Interviewer: The target is a hydrolase from Flavobacteriaceae: MEKNQVYHDTISNLRDEVLALSEFKLDHTEAALSYFEDRGYKVSELIPFIKDEIYELNVMKGEEHPLIPYASMTGGKMLINSIRLLNHKWIIANFSDGKYWGELLIGYEITEDEQLKFKLIDSFLYPTQ

The starting nanobody, numbered sequentially along its chain, is: QVQLVESGGGLVQAGGSLRLSCAASGATLLLKYMTWFRQAPGKEREFVAAVNVKTGTTTYLPSVKGRFTISRDNAKNTVYLQMSSLKPEDTAVYYCGGVTASSGGRPDEPAYWGQGTQVTVSS

Structure prediction before any mutation:
């Protein structure tokens, strides 16, 4: 009786929280899903592919990461460690060298000749605490 | 959203050669590996060969290594299996497989399959 009402209230609260946390996610943005589906891509497959492509940039040879405009200040390497696809145009990412960290806003597109392109839009470093 | 179509199967005498083709279409950007599997009557489907789409690195079932060669024509989104020194135990339906990141990216776990092409090796 009262346990059933507590379950319903708990489920309702969790659903509200899930909806709020799902805002600004590609796979919960109807117009962005339609954009990719119209081009023959299933977003559930596209998201892991795009994340893999970005993470592979971490292991490219060279001194500087192609998307991170800051050199490491600790003698290490700045690496992307978290990625969220916001919509069909934008990705937000975290990067760090273990001590200094920041965020990137990355533009992306799949061209008509089926090439995945990334472009840094903006970035910043957090102040150290 | 990826379609795979095999061709080139047929009947061949032991010791002969055969070339299989697999044409990929649709969202082919998503493919990490293109693979060949085979299934003989009464047996489970087994891995034969794979090629990494980005690096070109190849992997083979030990019993076919040195006899089979997997290759890829990047311009045509087509993978080939050149089979030489064929044996009666190579008789099977050969399937083309497509591996994506969503399937874990392992060459033994394709997300997409073709319809298969029959290869029969007579003794």
């Amino acid at each position: 009786m009262e346990k059933n009402q507590v379950y319903h209230d708990t489920i309702s609260n969790l659903r509200d929280e899930v909806l709020a946390l799902s805002e600004f996610k590609l796979d919960h943005t109807e117009a962005a899903l339609s954009y990719f589906e119209d081009r023959g891509y299933k977003v559930s497959e596209l998201i892991p592919f795009i994340k893999d492509e970005i993470y592979e940039l971490n292991v490219m040879k060279g001194e500087e990461h192609p998307l991170i405009p800051y050199a490491s200040m600790t003698g290490g390497k700045m690496l992307i460690n978290s990625i969220r696809l916001l919509n069909h145009k934008w990705i937000i990412a975290n990067f760090s060298d273990g001590k200094y960290w920041g965020e990137l806003l990355i533009g992306y597109e799949i061209t008509e000749d089926e090439q995945l392109k990334f472009k840094l839009i903006d970035s910043f470093l957090y102040p150290t605490q | 959203q990826v379609q795979l179509v095999e061709s080139g199967g047929g009947l061949v005498q032991a010791g002969g050669s055969l070339r299989l083709s697999c044409a990929a279409s649709g969202a082919t950007l998503l493919l990490k590996y293109m693979t060949w599997f085979r299934q003989a009557p009464g047996k489970e489907r087994e891995f034969v060969a794979a090629v990494n789409v980005k690096t070109g690195t190849t992997t083979y079932l030990p019993s076919v290594k040195g006899r089979f060669t997997i290759s890829r024509d990047n311009a045509k989104n087509t993978v080939y299996l050149q089979m030489s020194s064929l044996k009666p135990e190579d008789t099977a339906v050969y399937y083309c497989g497509g591996v994506t990141a969503s399937s874990g990216g392992r060459p033994d776990e394709p997300a997409y399959w073709g319809q298969g092409t029959q290869v029969t090796v007579s003794s």

Designer: All structures and binding effects here are predicted from modelled interfaces, not measured.

Interviewer: Do Leu30Met and Ser102Asp together disrupt the nanobody's association with the target?

Designer: Yes, predicted association is disrupted, so the parent sequence stays. Its Leu30, in CDR1, lies against target Tyr41, Leu46 and Phe49, and Ser102, in CDR3, meets target Glu45. The mutant cannot be placed reliably. Aspartate may repel Glu45, but either substitution could be responsible.

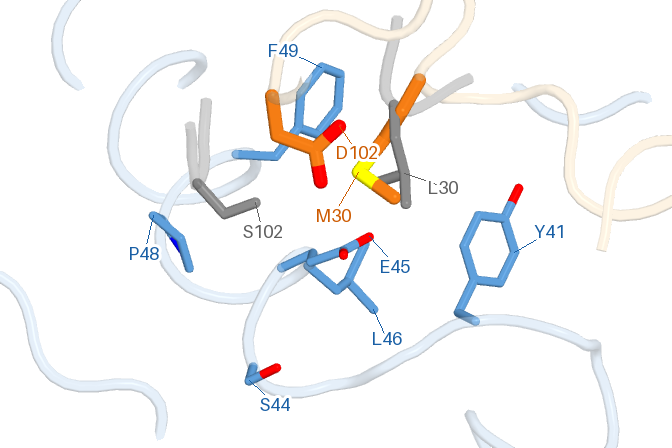
Leu30Met and Ser102Asp near target Tyr41, Glu45 and Phe49, with old side chains gray, new ones orange and target residues blue. In every panel, a dashed line is a polar contact in that particular model; the text follows the consensus of the predictions, so the two can differ.

Interviewer: Does Leu29Ile give the target a stronger partner than the parent sequence?

Designer: No, an equivalent one is predicted, so leucine stays. In CDR1, Leu29 touches target Tyr41, Phe49, Ile110 and Glu114. Isoleucine keeps the aromatic contacts, loses Ile110 and makes a backbone hydrogen bond to Glu114. Binder Ser102 gains a hydrogen bond to target Glu45, while binder Leu30 loses target Tyr41. These shifts may cancel out.

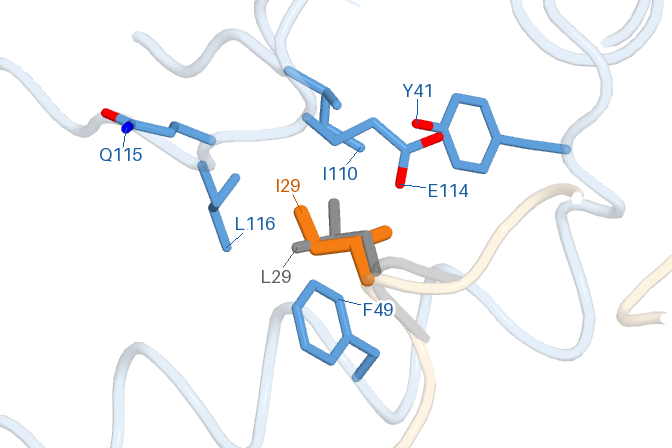
Leu29Ile beside target Tyr41, Phe49, Ile110 and Glu114.

Interviewer: Does the nanobody bind better with Leu29Tyr and Lys54Pro?

Designer: No, predicted binding is far worse, and neither is kept. No dependable model of the complex emerges. Proline cannot form the salt bridges that Lys54, in CDR2, makes with target Glu53 and Glu56, and tyrosine may be too bulky for leucine's place. Their effects cannot be separated.

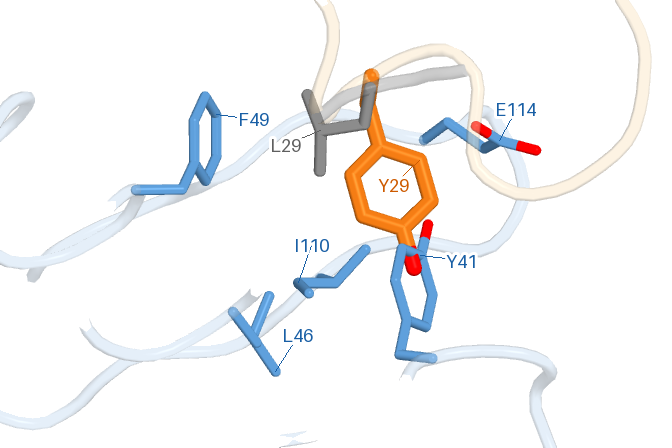
Leu29Tyr, laid onto the parent's pose, with target Tyr41, Phe49 and Ile110.

Interviewer: Does Leu30Ile disrupt association?

Designer: No, predicted association is promoted, and this mutant becomes the parent sequence. Isoleucine keeps leucine's contacts with target Leu46 and Phe49, and here touches Glu45 instead of Tyr41. It is similarly hydrophobic but branches nearer the backbone, which may fit this face of the target helix better.

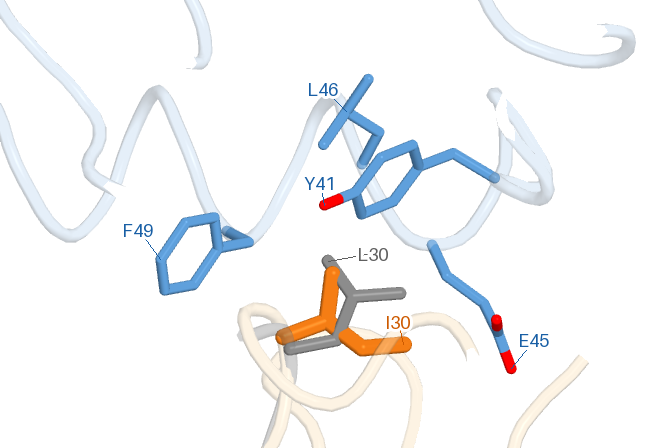
Leu30Ile with target Tyr41, Glu45, Leu46 and Phe49.

Interviewer: Does Arg106Leu make the nanobody a stronger partner?

Designer: No, an equivalent one in the predictions, so arginine stays. Neither side chain at this CDR3 position makes lasting contact with the target, which probably explains why removing the charge matters so little.

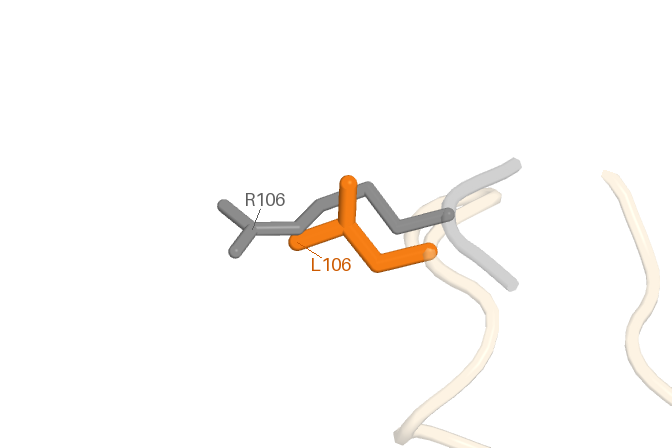
Arg106Leu, with no target residue close enough to draw.

Interviewer: Is binding better with Leu29Ser?

Designer: No, it is predicted to be far worse, and leucine is retained. In the parent sequence, Leu29 nestles against target Tyr41, Phe49 and Ile110, whereas the mutant has no convincing placement. Small, polar serine presumably cannot cover that hydrophobic patch.

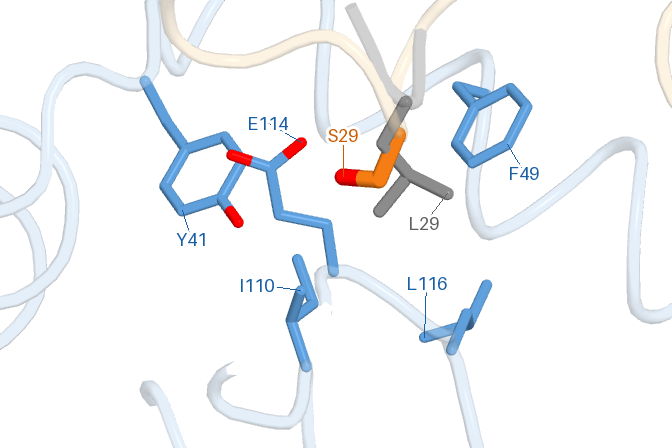
Leu29Ser near target Tyr41, Phe49 and Ile110.

Interviewer: Do Leu29Tyr and Tyr112Phe disrupt association?

Designer: Yes, severely in the predictions, so both are dropped. The mutant's orientation is uncertain. Phenylalanine lacks the hydroxyl with which Tyr112, in CDR3, probably makes its hydrogen bond to target Glu45. Leu29Tyr again appears in a poor mutant, which suggests crowding at the hydrophobic patch, though its effect is not isolated.

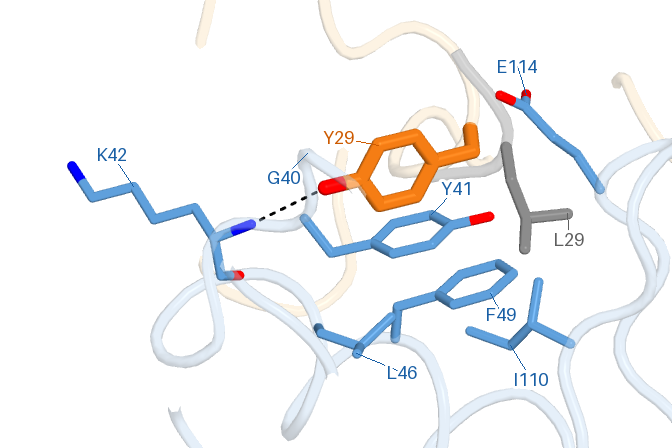
Leu29Tyr among target Tyr41, Leu46, Phe49 and Ile110.

Interviewer: Does Gly26Thr give the target a stronger partner?

Designer: No, a weaker one is predicted, so glycine stays. Gly26, in CDR1, only grazes target Glu114, and threonine makes no consistent contact. The contacts don't explain the loss, though the loop may need glycine's backbone freedom.

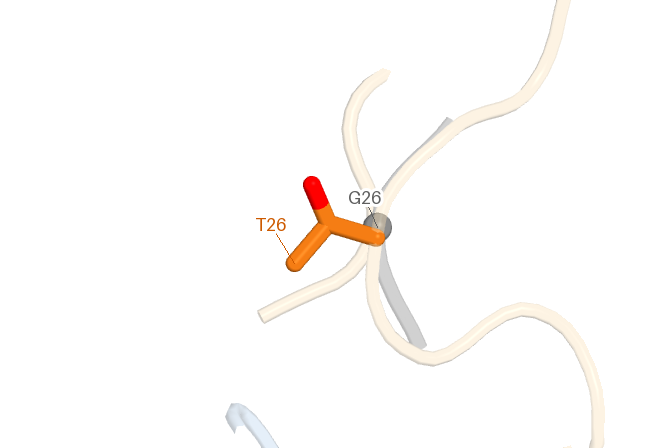
Gly26Thr, with no target residue near enough to show.

Interviewer: Does the nanobody bind better with Thr100Ile?

Designer: Yes, predicted binding is better, and this becomes the parent sequence. Thr100, in CDR3, has no stable contact, whereas isoleucine reaches target Glu45. Binder Ser102 meanwhile shifts from target Glu45 to Pro48. Glutamate has a hydrocarbon stem beneath its charged tip, and the larger, nonpolar isoleucine may benefit from resting against it.

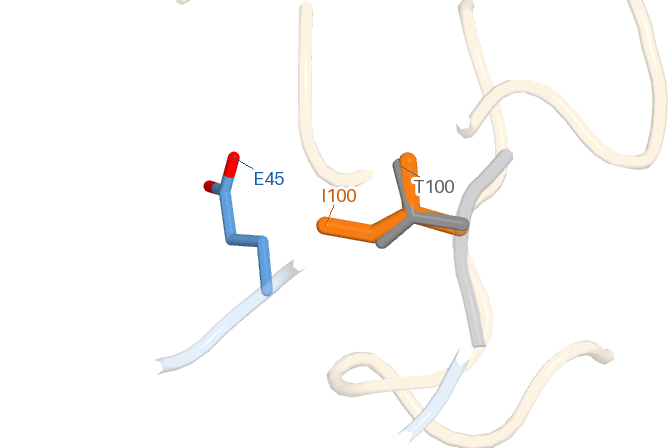
Thr100Ile beside target Glu45.

Interviewer: Do Leu29Thr and Ile30Val disrupt association?

Designer: Yes, predicted association is badly disrupted, and neither carries forward. In the current parent sequence, both residues touch target Tyr41 and Phe49, with Leu29 also reaching target Ile110, and Ile30 target Glu45. The mutant has no trustworthy bound arrangement. Shortening both side chains while adding a hydroxyl probably erodes this hydrophobic cluster, but I can't divide the blame.

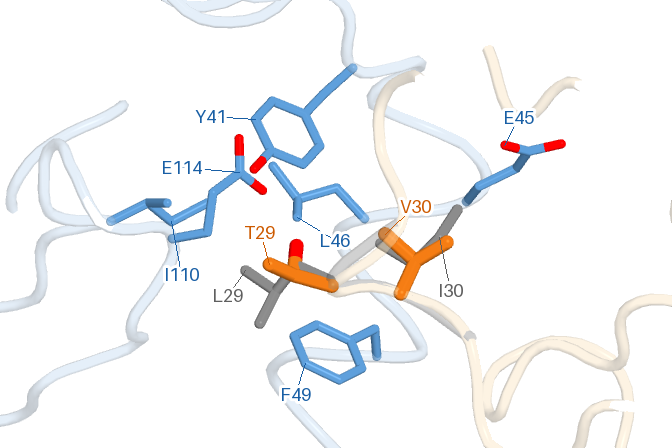
Leu29Thr and Ile30Val, laid onto the parent's pose, with target Tyr41, Glu45, Phe49 and Ile110.

Interviewer: Does Ala101Pro make a stronger partner?

Designer: No, a computed equivalent, so alanine stays. Ala101, in CDR3, rests on target Pro48. Proline keeps that contact and adds target Phe49, but the salt bridge from binder Lys32 to target Asp52 disappears, perhaps offsetting the extra packing.

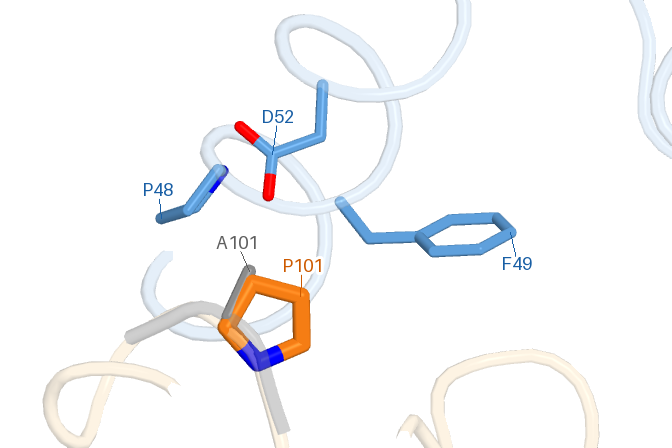
Ala101Pro with target Pro48, Phe49 and Asp52.

Interviewer: Is binding better with Tyr112Gly?

Designer: No, it is expected to be far worse, so tyrosine remains. Binder Tyr112 both leans on target Glu45 and hydrogen-bonds to it. Glycine removes the whole side chain, and the mutant cannot be positioned with confidence. The tyrosine looks like an anchor, though this doesn't distinguish its ring from its hydroxyl.

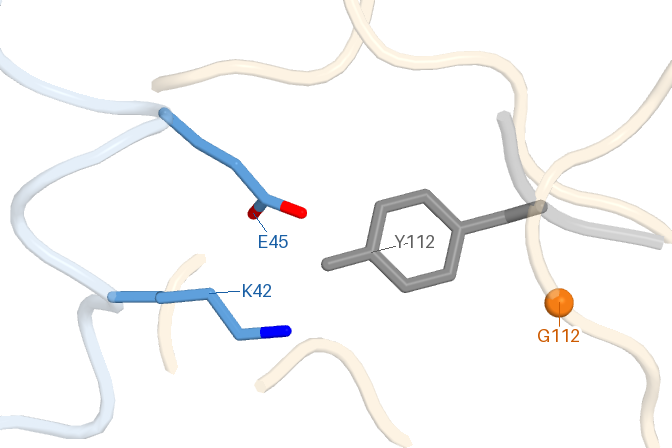
Tyr112Gly near target Lys42 and Glu45.

Interviewer: Do Ser102Ala and Glu109Asn disrupt association?

Designer: No, predicted association is promoted, and both enter the parent sequence. Where binder Ser102 touches target Pro48, alanine touches Glu45 as well, so a small nonpolar group may suit this spot. Position 109, also in CDR3, makes no persistent contact before or after, although removing a negative charge could help near an acidic target surface. Neither substitution can take the credit alone.

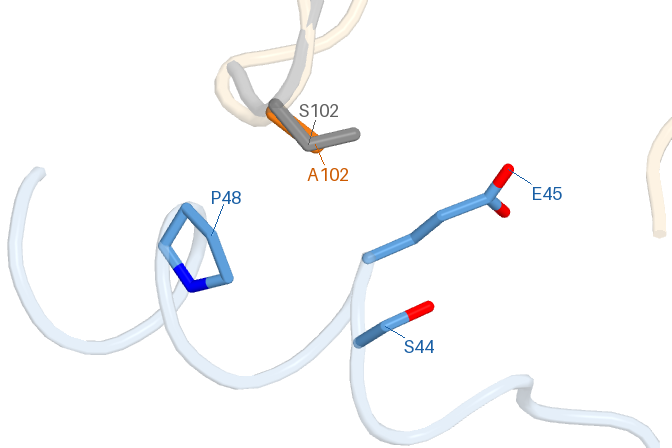
Ser102Ala with target Ser44, Glu45 and Pro48.

Interviewer: Does Ala102Asn give the target a stronger partner?

Designer: No, a much weaker one is predicted, and alanine stays. Asparagine keeps the contact with target Pro48 but loses Glu45. That alone hardly explains so large a drop, since serine lacks the same contact in the previous parent sequence. The larger polar amide may be hard to accommodate against the helix.

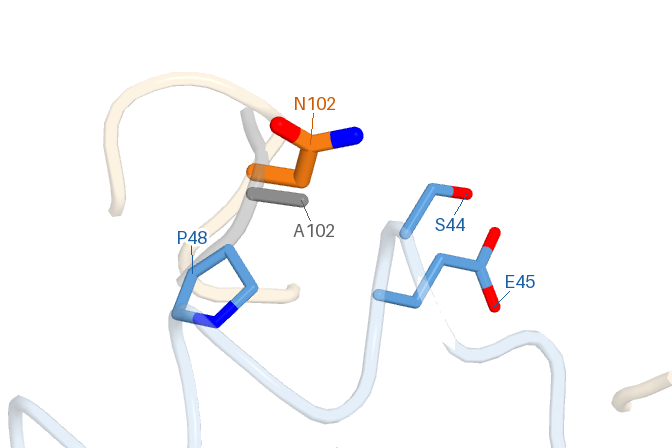
Ala102Asn with target Ser44, Glu45 and Pro48.

Interviewer: Does the nanobody bind better with Thr28Ser and Tyr112Arg?

Designer: No, predicted binding is far worse, and neither is kept. Thr28, in CDR1, only brushes target Glu114, while binder Tyr112 holds target Glu45. Arginine could in principle pair with that glutamate, yet no reliable complex emerges. Given Tyr112Gly, I suspect the lost tyrosine, although Thr28Ser may contribute.

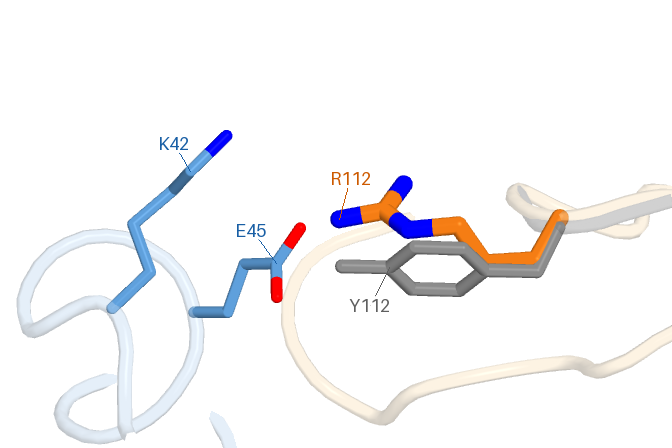
Tyr112Arg, laid onto the parent's pose, with target Lys42 and Glu45.

Interviewer: Which design is best overall?

Designer: The one carrying Leu30Ile, Thr100Ile, Ser102Ala and Glu109Asn: QVQLVESGGGLVQAGGSLRLSCAASGATLILKYMTWFRQAPGKEREFVAAVNVKTGTTTYLPSVKGRFTISRDNAKNTVYLQMSSLKPEDTAVYYCGGVIAASGGRPDNPAYWGQGTQVTVSS

It is predicted to bind far better than the starting nanobody, with moderate confidence in the modelled interface.

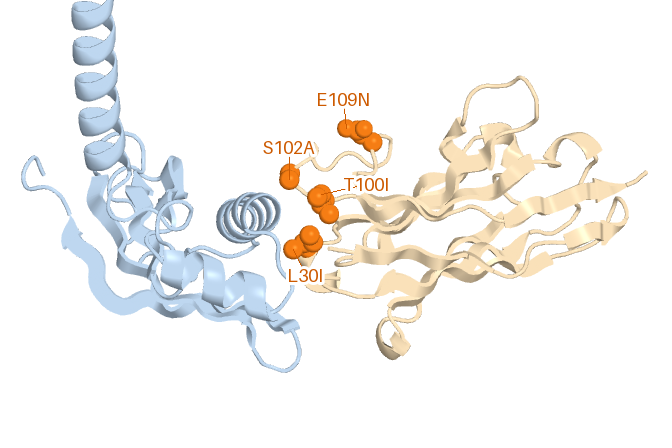
The whole final complex, with the target pale blue, the binder pale orange and side chains that differ from the start as orange spheres.

Interviewer: What does this target want from a binder?

Designer: The predictions favor sizeable aliphatic side chains against the hydrophobic patch around target Tyr41 and Phe49: leucine or isoleucine at binder position 29, and isoleucine at 30. Around target Glu45 and Pro48, they favor a CDR3 with isoleucine at 100, alanine or proline at 101, a small residue such as alanine at 102, and tyrosine at 112. Binder Lys32 complements target Asp52, and binder Lys54 complements target Glu53 and Glu56, though no mutant isolates either lysine's contribution.

They argue against serine at binder position 29, asparagine at 102, threonine in place of Gly26, and stripping away the Tyr112 side chain. Tyrosine or threonine at 29, methionine or valine at 30, proline at 54, aspartate at 102, and phenylalanine or arginine at 112 also look unfavorable, but that evidence comes only from paired substitutions.